The target is the Ig-like V-type domain of human cell adhesion molecule 3.

Target sequence: NLSQDDSQPWTSDETVVAGGTVVLKCQVKDHEDSSLQWSNPAQQTLYFGEKRALRDNRIQLVTSTPHELSISISNVALADEGEYTCSIFTMPVRTAKSLVTV

Starting antibody Fv, with its heavy chain (HC) and light chain (LC) each numbered sequentially: VH: QITLKESGPTLVKPTQTLTLTCTVSGFSVASNYVNWIRQPPGKALEWLGVIAKFDVKFYNAAFMSRLTITKDNSKNQVVLTMNNMDPVDTATYYCARPLSKKNFMYFDYWGQGTLVTVSS VL: DIQMTQSPSSLSASVGDRVTITCKASQDIDDELAWYQQKPGKAPKLLIYDATTRHTGVPDRFSGSGYGTDFTFTISSLQPEDIATYFCQQEILLSLTFGQGTKLEIK

Co-folded model of the target and the binder:
């Protein structure tokens, strides 16, 4: 599983109170010179590496390195609840999911 | 020495499919980004799309319904396919390499371009 | 889509002059803007990226400034080889838009 696939990213589920800030942290050991991405429950890209892909000022970049993509969402509302996906664009694409509960 | 060279038909009839090939030397398309950009005569450049490592792709929304970018790593080539060509698609087509993988939407190496004329 | 509007559309200047070209973005693009030089029959050449950073090998007479929506490209002392069309390009939100260009000629 993770110990056998250094290119498999990992993240954690998050619980946040409404109005608070959640940080979504995604990490990978062997990035294979590929980029990490976060997407929201609607499958819209939020960040591709350090590049913002959705205009939502509550969503900010925290860390972008070859081994980590972390973003924050401030002023969280019930509508933000759901399954966020971290993807690394390897062959095949590998994903890890963060269930955000508000 | 980095070079990119576009090749394909220079004349296409309306409704036909355009296929252009970008042949790359000096870097590997398998591990790098290659963009396609076009310039209609006397008009602004228009970005068409980009293909990256492992066939990750981003397309300009205006063209995505008829545009496909693929690559052949063994030949170090990138291929642009555009369906249903129209006279307004007459332009010089360029392939380009970005400044870096991090800054993959600024272009420091361009091909010399190939003029595609769409005419009955 | 974010539109890029350049001013002026054409410009005539003398060797040694200070030349200024502007780009206005229809939305805030932070500093994610580049400037290119294109000579007739040739592909564009990257001069400035991230609004102010001069690309390797570009003479220091070329400079860029701005943030947000209003950006300026300057040639501090025009040289004969600078005759070209100059374009800006934005790259925010995984999208690219180019300005329509400014044609620069020598008087």
């Amino acid at each position: 599983n993770l110990s056998q696939d250094d290119s498999q990213p990992w993240t954690s589920d998050e619980t946040v109170v409404a109005g608070g800030t959640v940080v979504l942290k995604c990490q990978v050991k062997d990035h294979e010179d590929s980029s990490l991405q976060w997407s929201n429950p609607a499958q819209q890209t939020l960040y591709f590496g350090e590049k913002r892909a959705l205009r939502d000022n509550r969503i900010q970049l925290v860390t972008s390195t070859p081994h980590e993509l972390s973003i924050s969402i401030s002023n969280v509302a019930l509508a933000d609840e759901g399954e966020y996906t971290c993807s690394i664009f390897t062959m095949p694409v590998r994903t890890a999911k963060s269930l955000v509960t508000v | 020495q980095i070079t990119l060279k576009e090749s394909g038909p220079t004349l296409v009839k309306p409704t036909q499919t355009l296929t252009l090939t970008c042949t790359v030397s000096g870097f590997s398309v398998a591990s790098n980004y290659v963009n396609w950009i076009r310039q209609p005569p006397g008009k602004a450049l228009e970005w068409l799309g980009v293909i990256a490592k492992f066939d990750v792709k981003f397309y300009n929304a205006a063209f995505m319904s008829r545009l496909t970018i693929t690559k052949d790593n063994s030949k170090n080539q990138v291929v642009l396919t555009m369906n249903n060509m129209d006279p307004v698609d007459t332009a010089t087509y360029y392939c380009a390499r970005p400044l870096s993988k991090k800054n993959f939407m600024y272009f420091d190496y361009w091909g010399q371009g190939t003029l595609v004329t769409v005419s009955s | 889509d974010i539109q890029m509007t350049q001013s002026p559309s054409s410009l005539s200047a003398s060797v040694g002059d200070r030349v200024t070209i502007t780009c206005k973005a229809s939305q805030d693009i932070d500093d994610e803007l580049a400037w290119y030089q294109q000579k007739p029959g040739k592909a564009p050449k990257l001069l400035i990226y991230d609004a102010t950073t001069r690309h390797t090998g570009v003479p220091d007479r070329f400079s860029g400034s701005g943030y947000g929506t209003d950006f300026t490209f300057t040639i501090s002392s025009l040289q004969p080889e600078d005759i070209a069309t100059y374009f800006c390009q934005q790259e925010i939100l995984l999208s690219l838009t180019f300005g329509q260009g400014t044609k620069l000629e020598i008087k």

All the structures and binding effects described here were predicted by computer, and none was measured.

The first mutant combined HC A52→L, HC V56→Y and LC D30→E, and computed binding went up. The leucine reached target F48, which alanine had not held. The tyrosine gave up valine's contact with F48, stayed against target F89 and hydrogen-bonded to the backbone of target T90. The longer glutamate formed a new salt bridge with target R52. Any of these could have helped, and all three mutations entered the template, the best design so far and the basis for the next mutant.

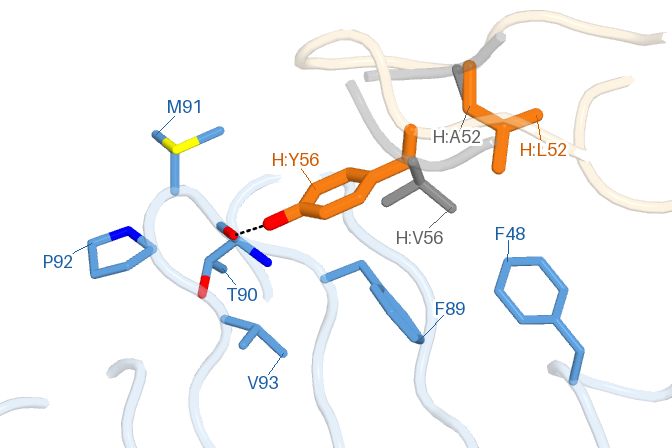
HC V56→Y and HC A52→L near target F48, F89 and T90, with old side chains in gray, new ones in orange and target residues in blue. The close-ups each come from a single predicted structure, whose polar contacts are dashed; the text follows the consensus of the predictions, so the two can differ.

LC L94→V left predicted binding about the same. Leucine had rested against target F48, K51 and A53, whereas the shorter valine only grazed A53. Polar contacts rearranged elsewhere, with HC K53 gaining a salt bridge to target D33, which may have offset the loss. The template kept its leucine.

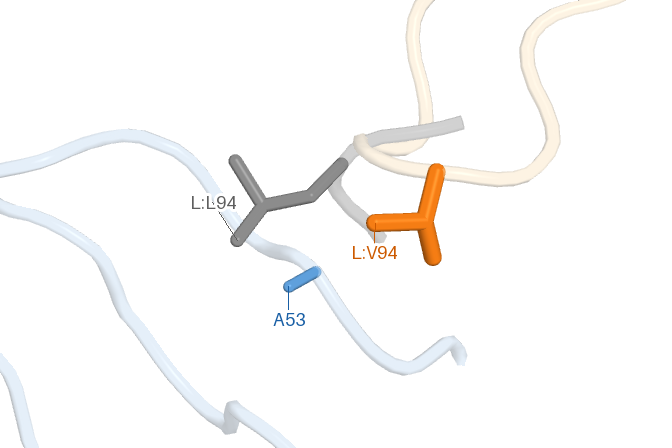
LC L94→V beside target A53, with the old binder overlaid on the new pose.

Together, LC I29→V, LC H55→A and LC L94→I made the modelled interaction slightly stronger. LC positions 29 and 55 had no lasting target contact before or after, while the isoleucine kept target K51 and A53 but lost F48. These contacts do not explain the small gain. This mutant became the template.

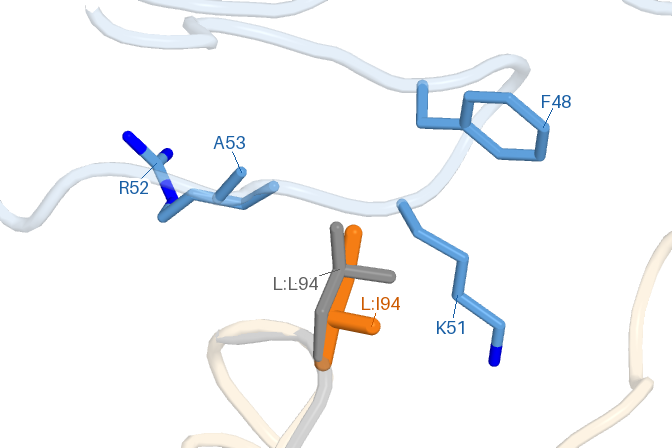
LC L94→I with target F48, K51, R52 and A53.

LC I92→E was predicted to impair binding. Isoleucine had only brushed target R55, and glutamate formed salt bridges with both R52 and R55. However, LC Q27 lost its hydrogen bond to R55, and HC K102 came away from target E50. The new ion pairs may not have repaid those losses and the cost of stripping water from a charged group.

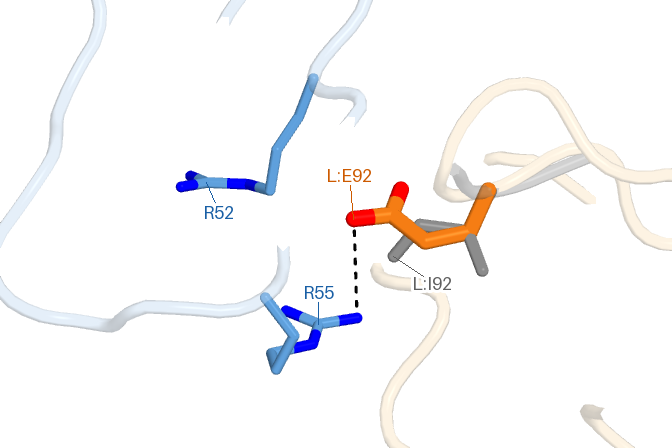
LC I92→E beside target R52 and R55.

With HC Y56→V, LC E30→K and LC D31→K, computed binding fell sharply. Valine still met target F89 but could not make tyrosine's hydrogen bond to T90. LC K30 lost the salt bridge to target R52, and LC position 31 still had no stable partner. Swapping two acids for lysines near the target's arginines could be unfavorable, though the mutations' effects cannot be separated.

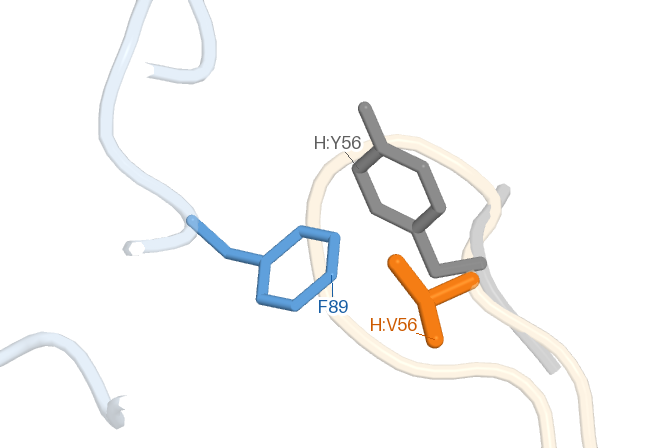
HC Y56→V beside target F89, with the old binder overlaid on the new pose.

The reversion LC E30→D made little difference in silico, and the template stayed as it was. The shorter aspartate lost the salt bridge to target R52, so that pair appears dispensable. By inference, the first mutant owed more to its HC mutations.

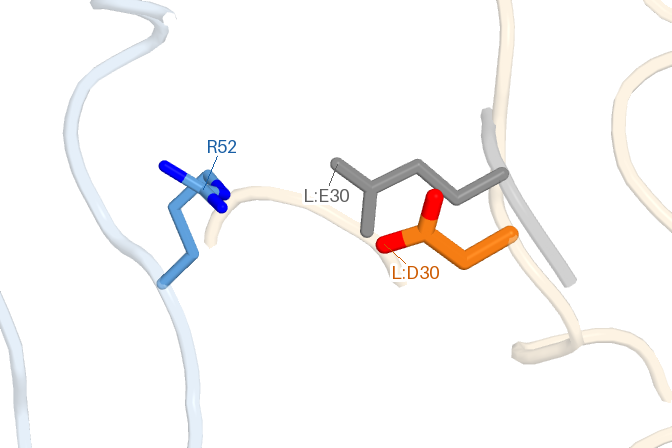
LC E30→D beside target R52.

A mutant carrying HC S31→D, HC K53→D and LC I94→V underperformed badly in silico. In the template, HC S31 lay at the edge of target D33, HC K53 hydrogen-bonded to the backbone of target E32, and LC I94 leaned on target K51 and A53. The mutant could not be placed reliably, so its contacts are unknown. Repulsion between the added aspartates and the acidic target loop is one plausible cause.

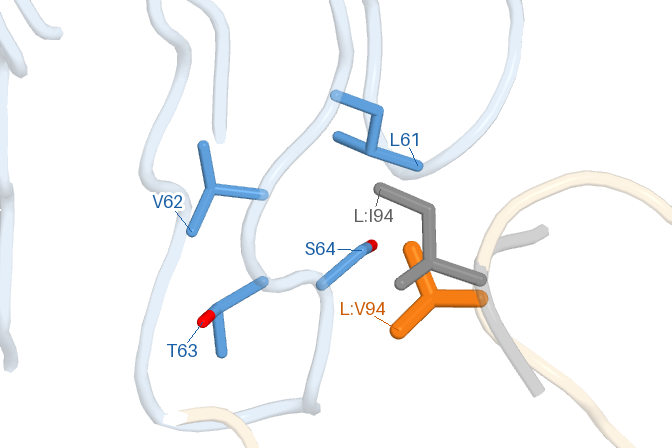
LC I94→V with target L61, V62, T63 and S64, with the old binder overlaid on the new pose.

LC L93→Q made the modelled interaction much weaker. Leucine had lain along target R52, A53, L54 and R55, with a main-chain hydrogen bond to the R52 backbone. Glutamine held only R55, albeit with a hydrogen bond, and HC K53 and HC Y56 lost their bonds to the target backbone. A hydrophobic side chain here probably seats the LC loop and steadies the wider interface.

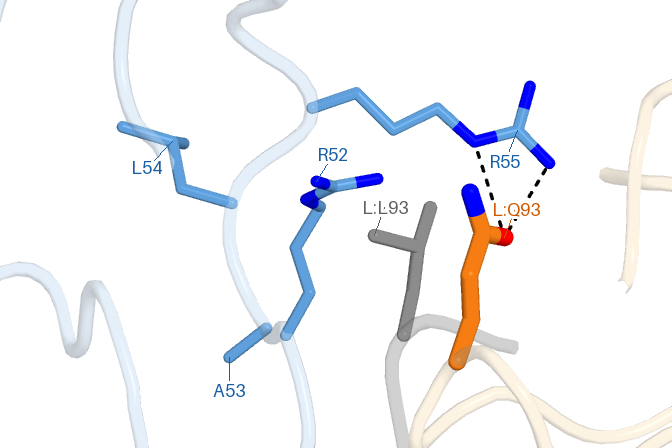
LC L93→Q along target R52, A53, L54 and R55.

Computed binding went down with HC L52→M, HC Y56→F and LC E91→D. Methionine kept the contact with target F48, and aspartate kept the salt bridge to target K51. Phenylalanine touched target F89 and V93 but lacked the hydroxyl to bond with T90. The backbone bond to target R52 also moved from LC L93 to LC I94, suggesting that even these conservative changes disturbed the fit.

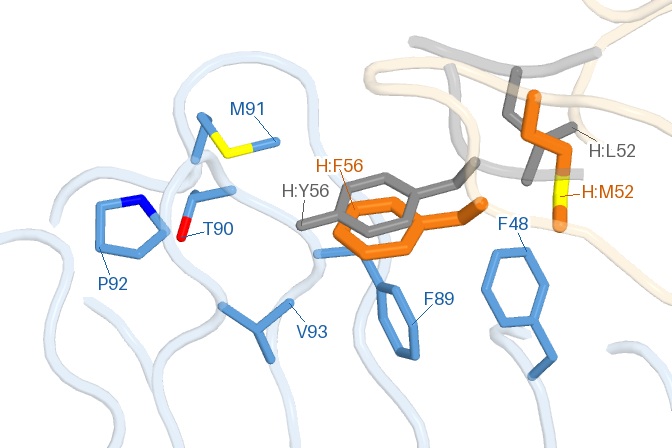
HC Y56→F and HC L52→M near target F48, F89, T90 and V93.

HC F54→K was predicted to impair binding severely. The ring had covered target T90 and M91, and lysine found no stable partner. Neighboring HC K53 switched from target E32 to F89 and T90, while HC Y56 lost its hydrogen bond. This patch seems to need a nonpolar surface that a flexible, charged side chain supplies poorly.

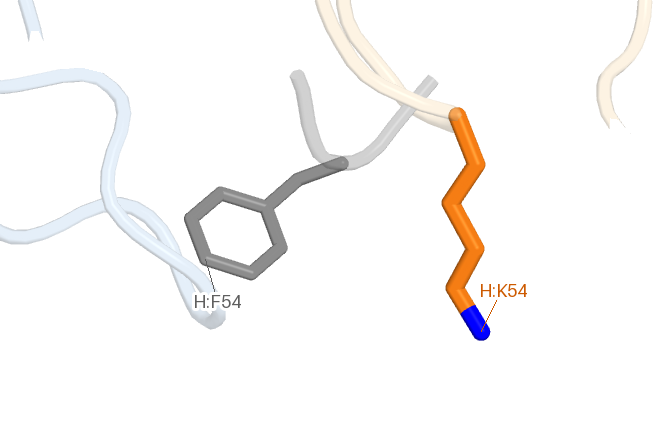
HC F54→K, with the old binder overlaid on the new pose and no target residue near enough to draw.

Combining HC Y56→L, HC K102→Y and LC L93→Y sent computed binding far down. The leucine touched target F48 and F89 without bonding to T90, and HC Y102 only skimmed target E50, where lysine had fitted closely. LC Y93 preserved its predecessor's contacts, yet LC Q27 and LC D28 lost their hydrogen bonds to target R55, perhaps because of the added bulk. No single mutation can be blamed.

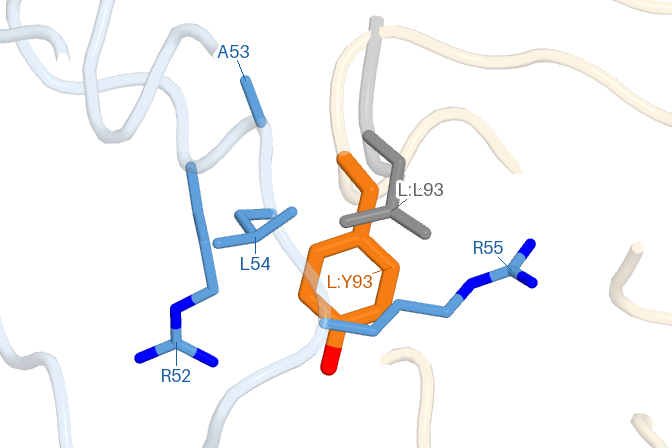
LC L93→Y along target R52, A53, L54 and R55.

On its own, HC K53→D underperformed the template in silico. Aspartate could not replace lysine's hydrogen bond to the target E32 backbone and made only glancing contact with D33, S34 and F89. The bond from HC Y56 to target T90 also disappeared. This fits the idea that the acidic target loop prefers a positive hydrogen-bond donor to another acid.

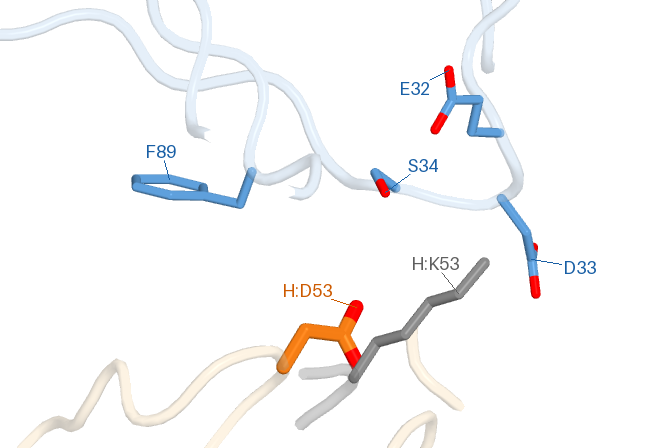
HC K53→D among target E32, D33, S34 and F89.

The modelled interaction got weaker with LC I92→Q. Glutamine hovered near target R52 and R55 without engaging either, and LC E30 lost its salt bridge to R52. That bridge had seemed dispensable, so the contacts explain little. Since glutamate had also fared poorly here, isoleucine may help to shape the binder's own loop.

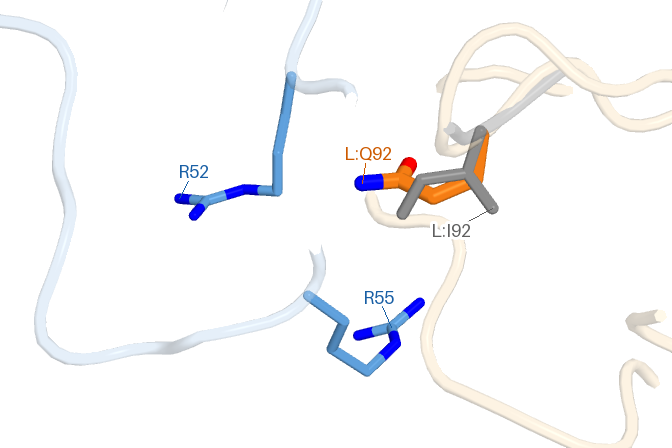
LC I92→Q beside target R52 and R55.

HC Y56→F, HC K101→P and LC I92→V together lowered computed binding. Phenylalanine sat against target F48 and F89 without the T90 hydrogen bond, and proline removed the salt bridge to target D33. Valine, like isoleucine, hardly met target R55. Either lost polar contact could have mattered, as could proline's constraint on the backbone.

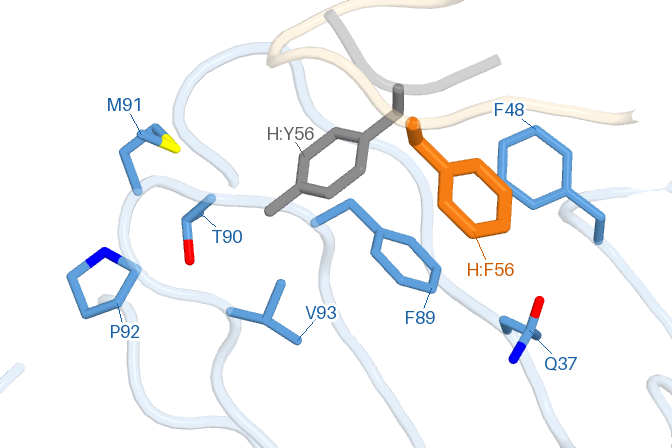
HC Y56→F near target F48, F89 and T90.

The combination of HC K102→Y, HC N103→Q and LC L93→F was predicted to impair binding. Tyrosine loosened the contact with target E50, and HC position 103 remained peripheral. Phenylalanine reproduced leucine's contacts from target R52 to R55, but LC D28 lost its bond to R55, as in the LC Y93 mutant. An aromatic ring may fit less well here, although neither ring was tested alone.

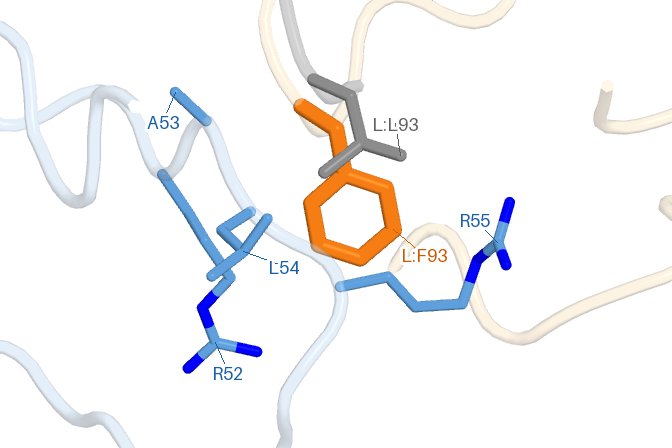
LC L93→F along target R52, A53, L54 and R55.

After HC K102→R, computed binding was essentially unchanged. Where lysine had rested on target E50, arginine made a salt bridge to it and hydrogen-bonded to target S64. Such bonds may gain little over those the same groups make with water. Lysine stayed in the template.

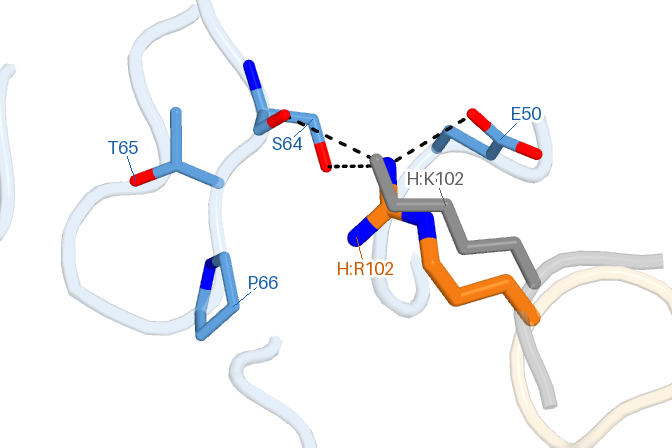
HC K102→R near target E50, S64, T65 and P66.

The mutant with HC Y56→H, HC K102→D and LC L93→E underperformed in silico. Histidine hydrogen-bonded to target Q37 instead of T90, and aspartate lost touch with target E50. Glutamate traded leucine's broad packing and backbone bond for salt bridges to target R52 and R55. The binder also shifted, bringing LC E32 close to the like-charged target E50. Lost packing and repulsion may have outweighed the new ion pairs.

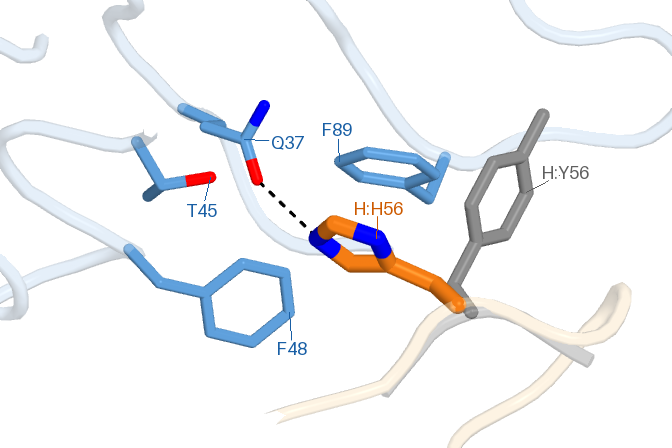
HC Y56→H near target Q37, T45, F48 and F89, with the old binder overlaid on the new pose.

HC F58→I, HC K101→Y and LC E30→Q left the modelled interaction far weaker. The original residues had provided packing on target F48 and salt bridges to target D33 and R52, respectively. No trustworthy arrangement emerged for the mutant. Because the R52 bridge had been expendable, the HC mutations are the likelier causes.

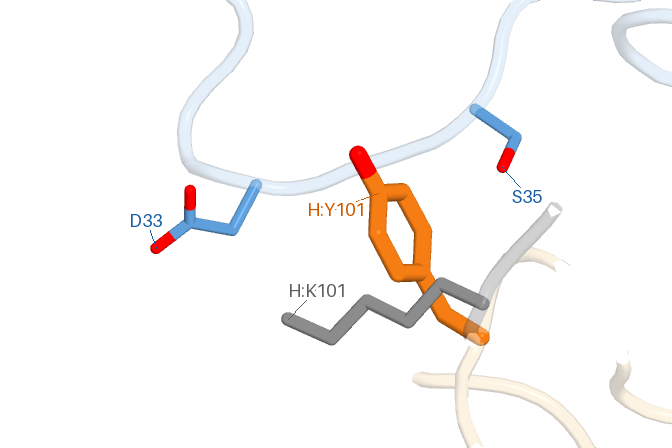
HC K101→Y with target D33 and S35.

HC M105→L was predicted to improve binding. Neither side chain made a lasting contact with the target, so direct contacts do not explain the gain. The less flexible leucine might help organize the loop carrying HC K101, K102 and F104. The mutation joined the template.

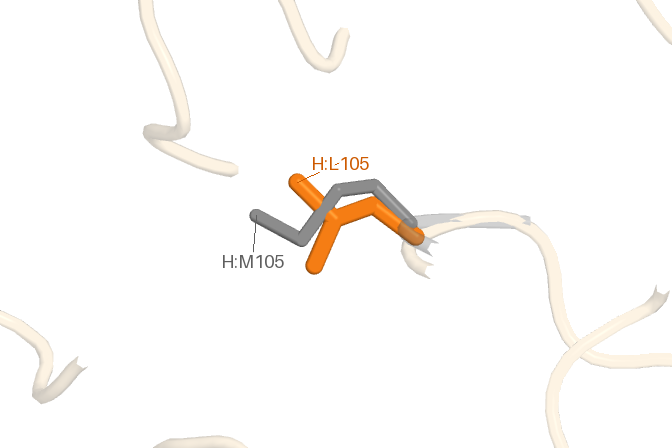
HC M105→L, with no target residue near enough to draw.

That mutant was the best overall, carrying HC A52→L, V56→Y and M105→L with LC I29→V, D30→E, H55→A and L94→I. It far outperformed the starting design in silico, although confidence in its predicted interface was only moderate.

Final sequence: VH: QITLKESGPTLVKPTQTLTLTCTVSGFSVASNYVNWIRQPPGKALEWLGVILKFDYKFYNAAFMSRLTITKDNSKNQVVLTMNNMDPVDTATYYCARPLSKKNFLYFDYWGQGTLVTVSS VL: DIQMTQSPSSLSASVGDRVTITCKASQDVEDELAWYQQKPGKAPKLLIYDATTRATGVPDRFSGSGYGTDFTFTISSLQPEDIATYFCQQEILISLTFGQGTKLEIK

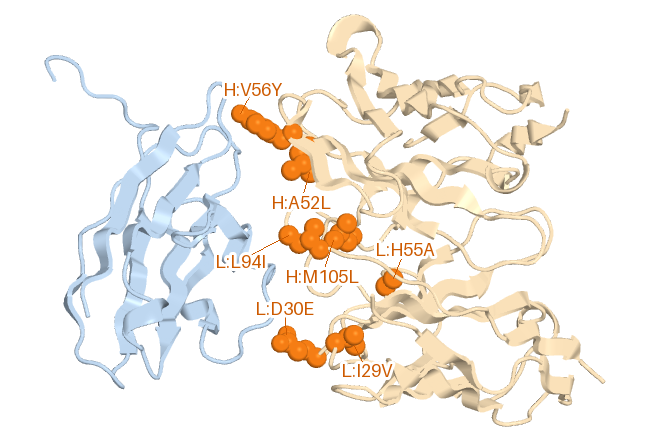
The final complex, with the target in pale blue, the binder in pale orange and side chains that differ from the start as orange spheres.

Against this target, the predictions favor hydrophobic coverage of two areas. One spans target F48 and F89 to V93: HC L52, F58 and F104 gathered on F48, HC F54 covered T90 and M91, and HC Y56 paired ring packing on F89 with a hydrogen bond to the T90 backbone. Every mutant that replaced this tyrosine did worse, though each carried other mutations too. The second area is target R52 to R55, best served by leucine at LC 93 with isoleucine beside it at LC 92.

Around these areas, the predictions favor complementary charge, with lysines at HC 53 and 101 facing target E32 and D33, lysine or arginine at HC 102 facing target E50, and an acid at LC 91 facing target K51. They also prefer leucine at HC 105, which made no steady target contact, and allow conservative changes at LC 30 and 94. They argue against an acid at HC 53 and against polar or charged replacements at HC 54, LC 92 or LC 93, even when these offer new hydrogen bonds or salt bridges.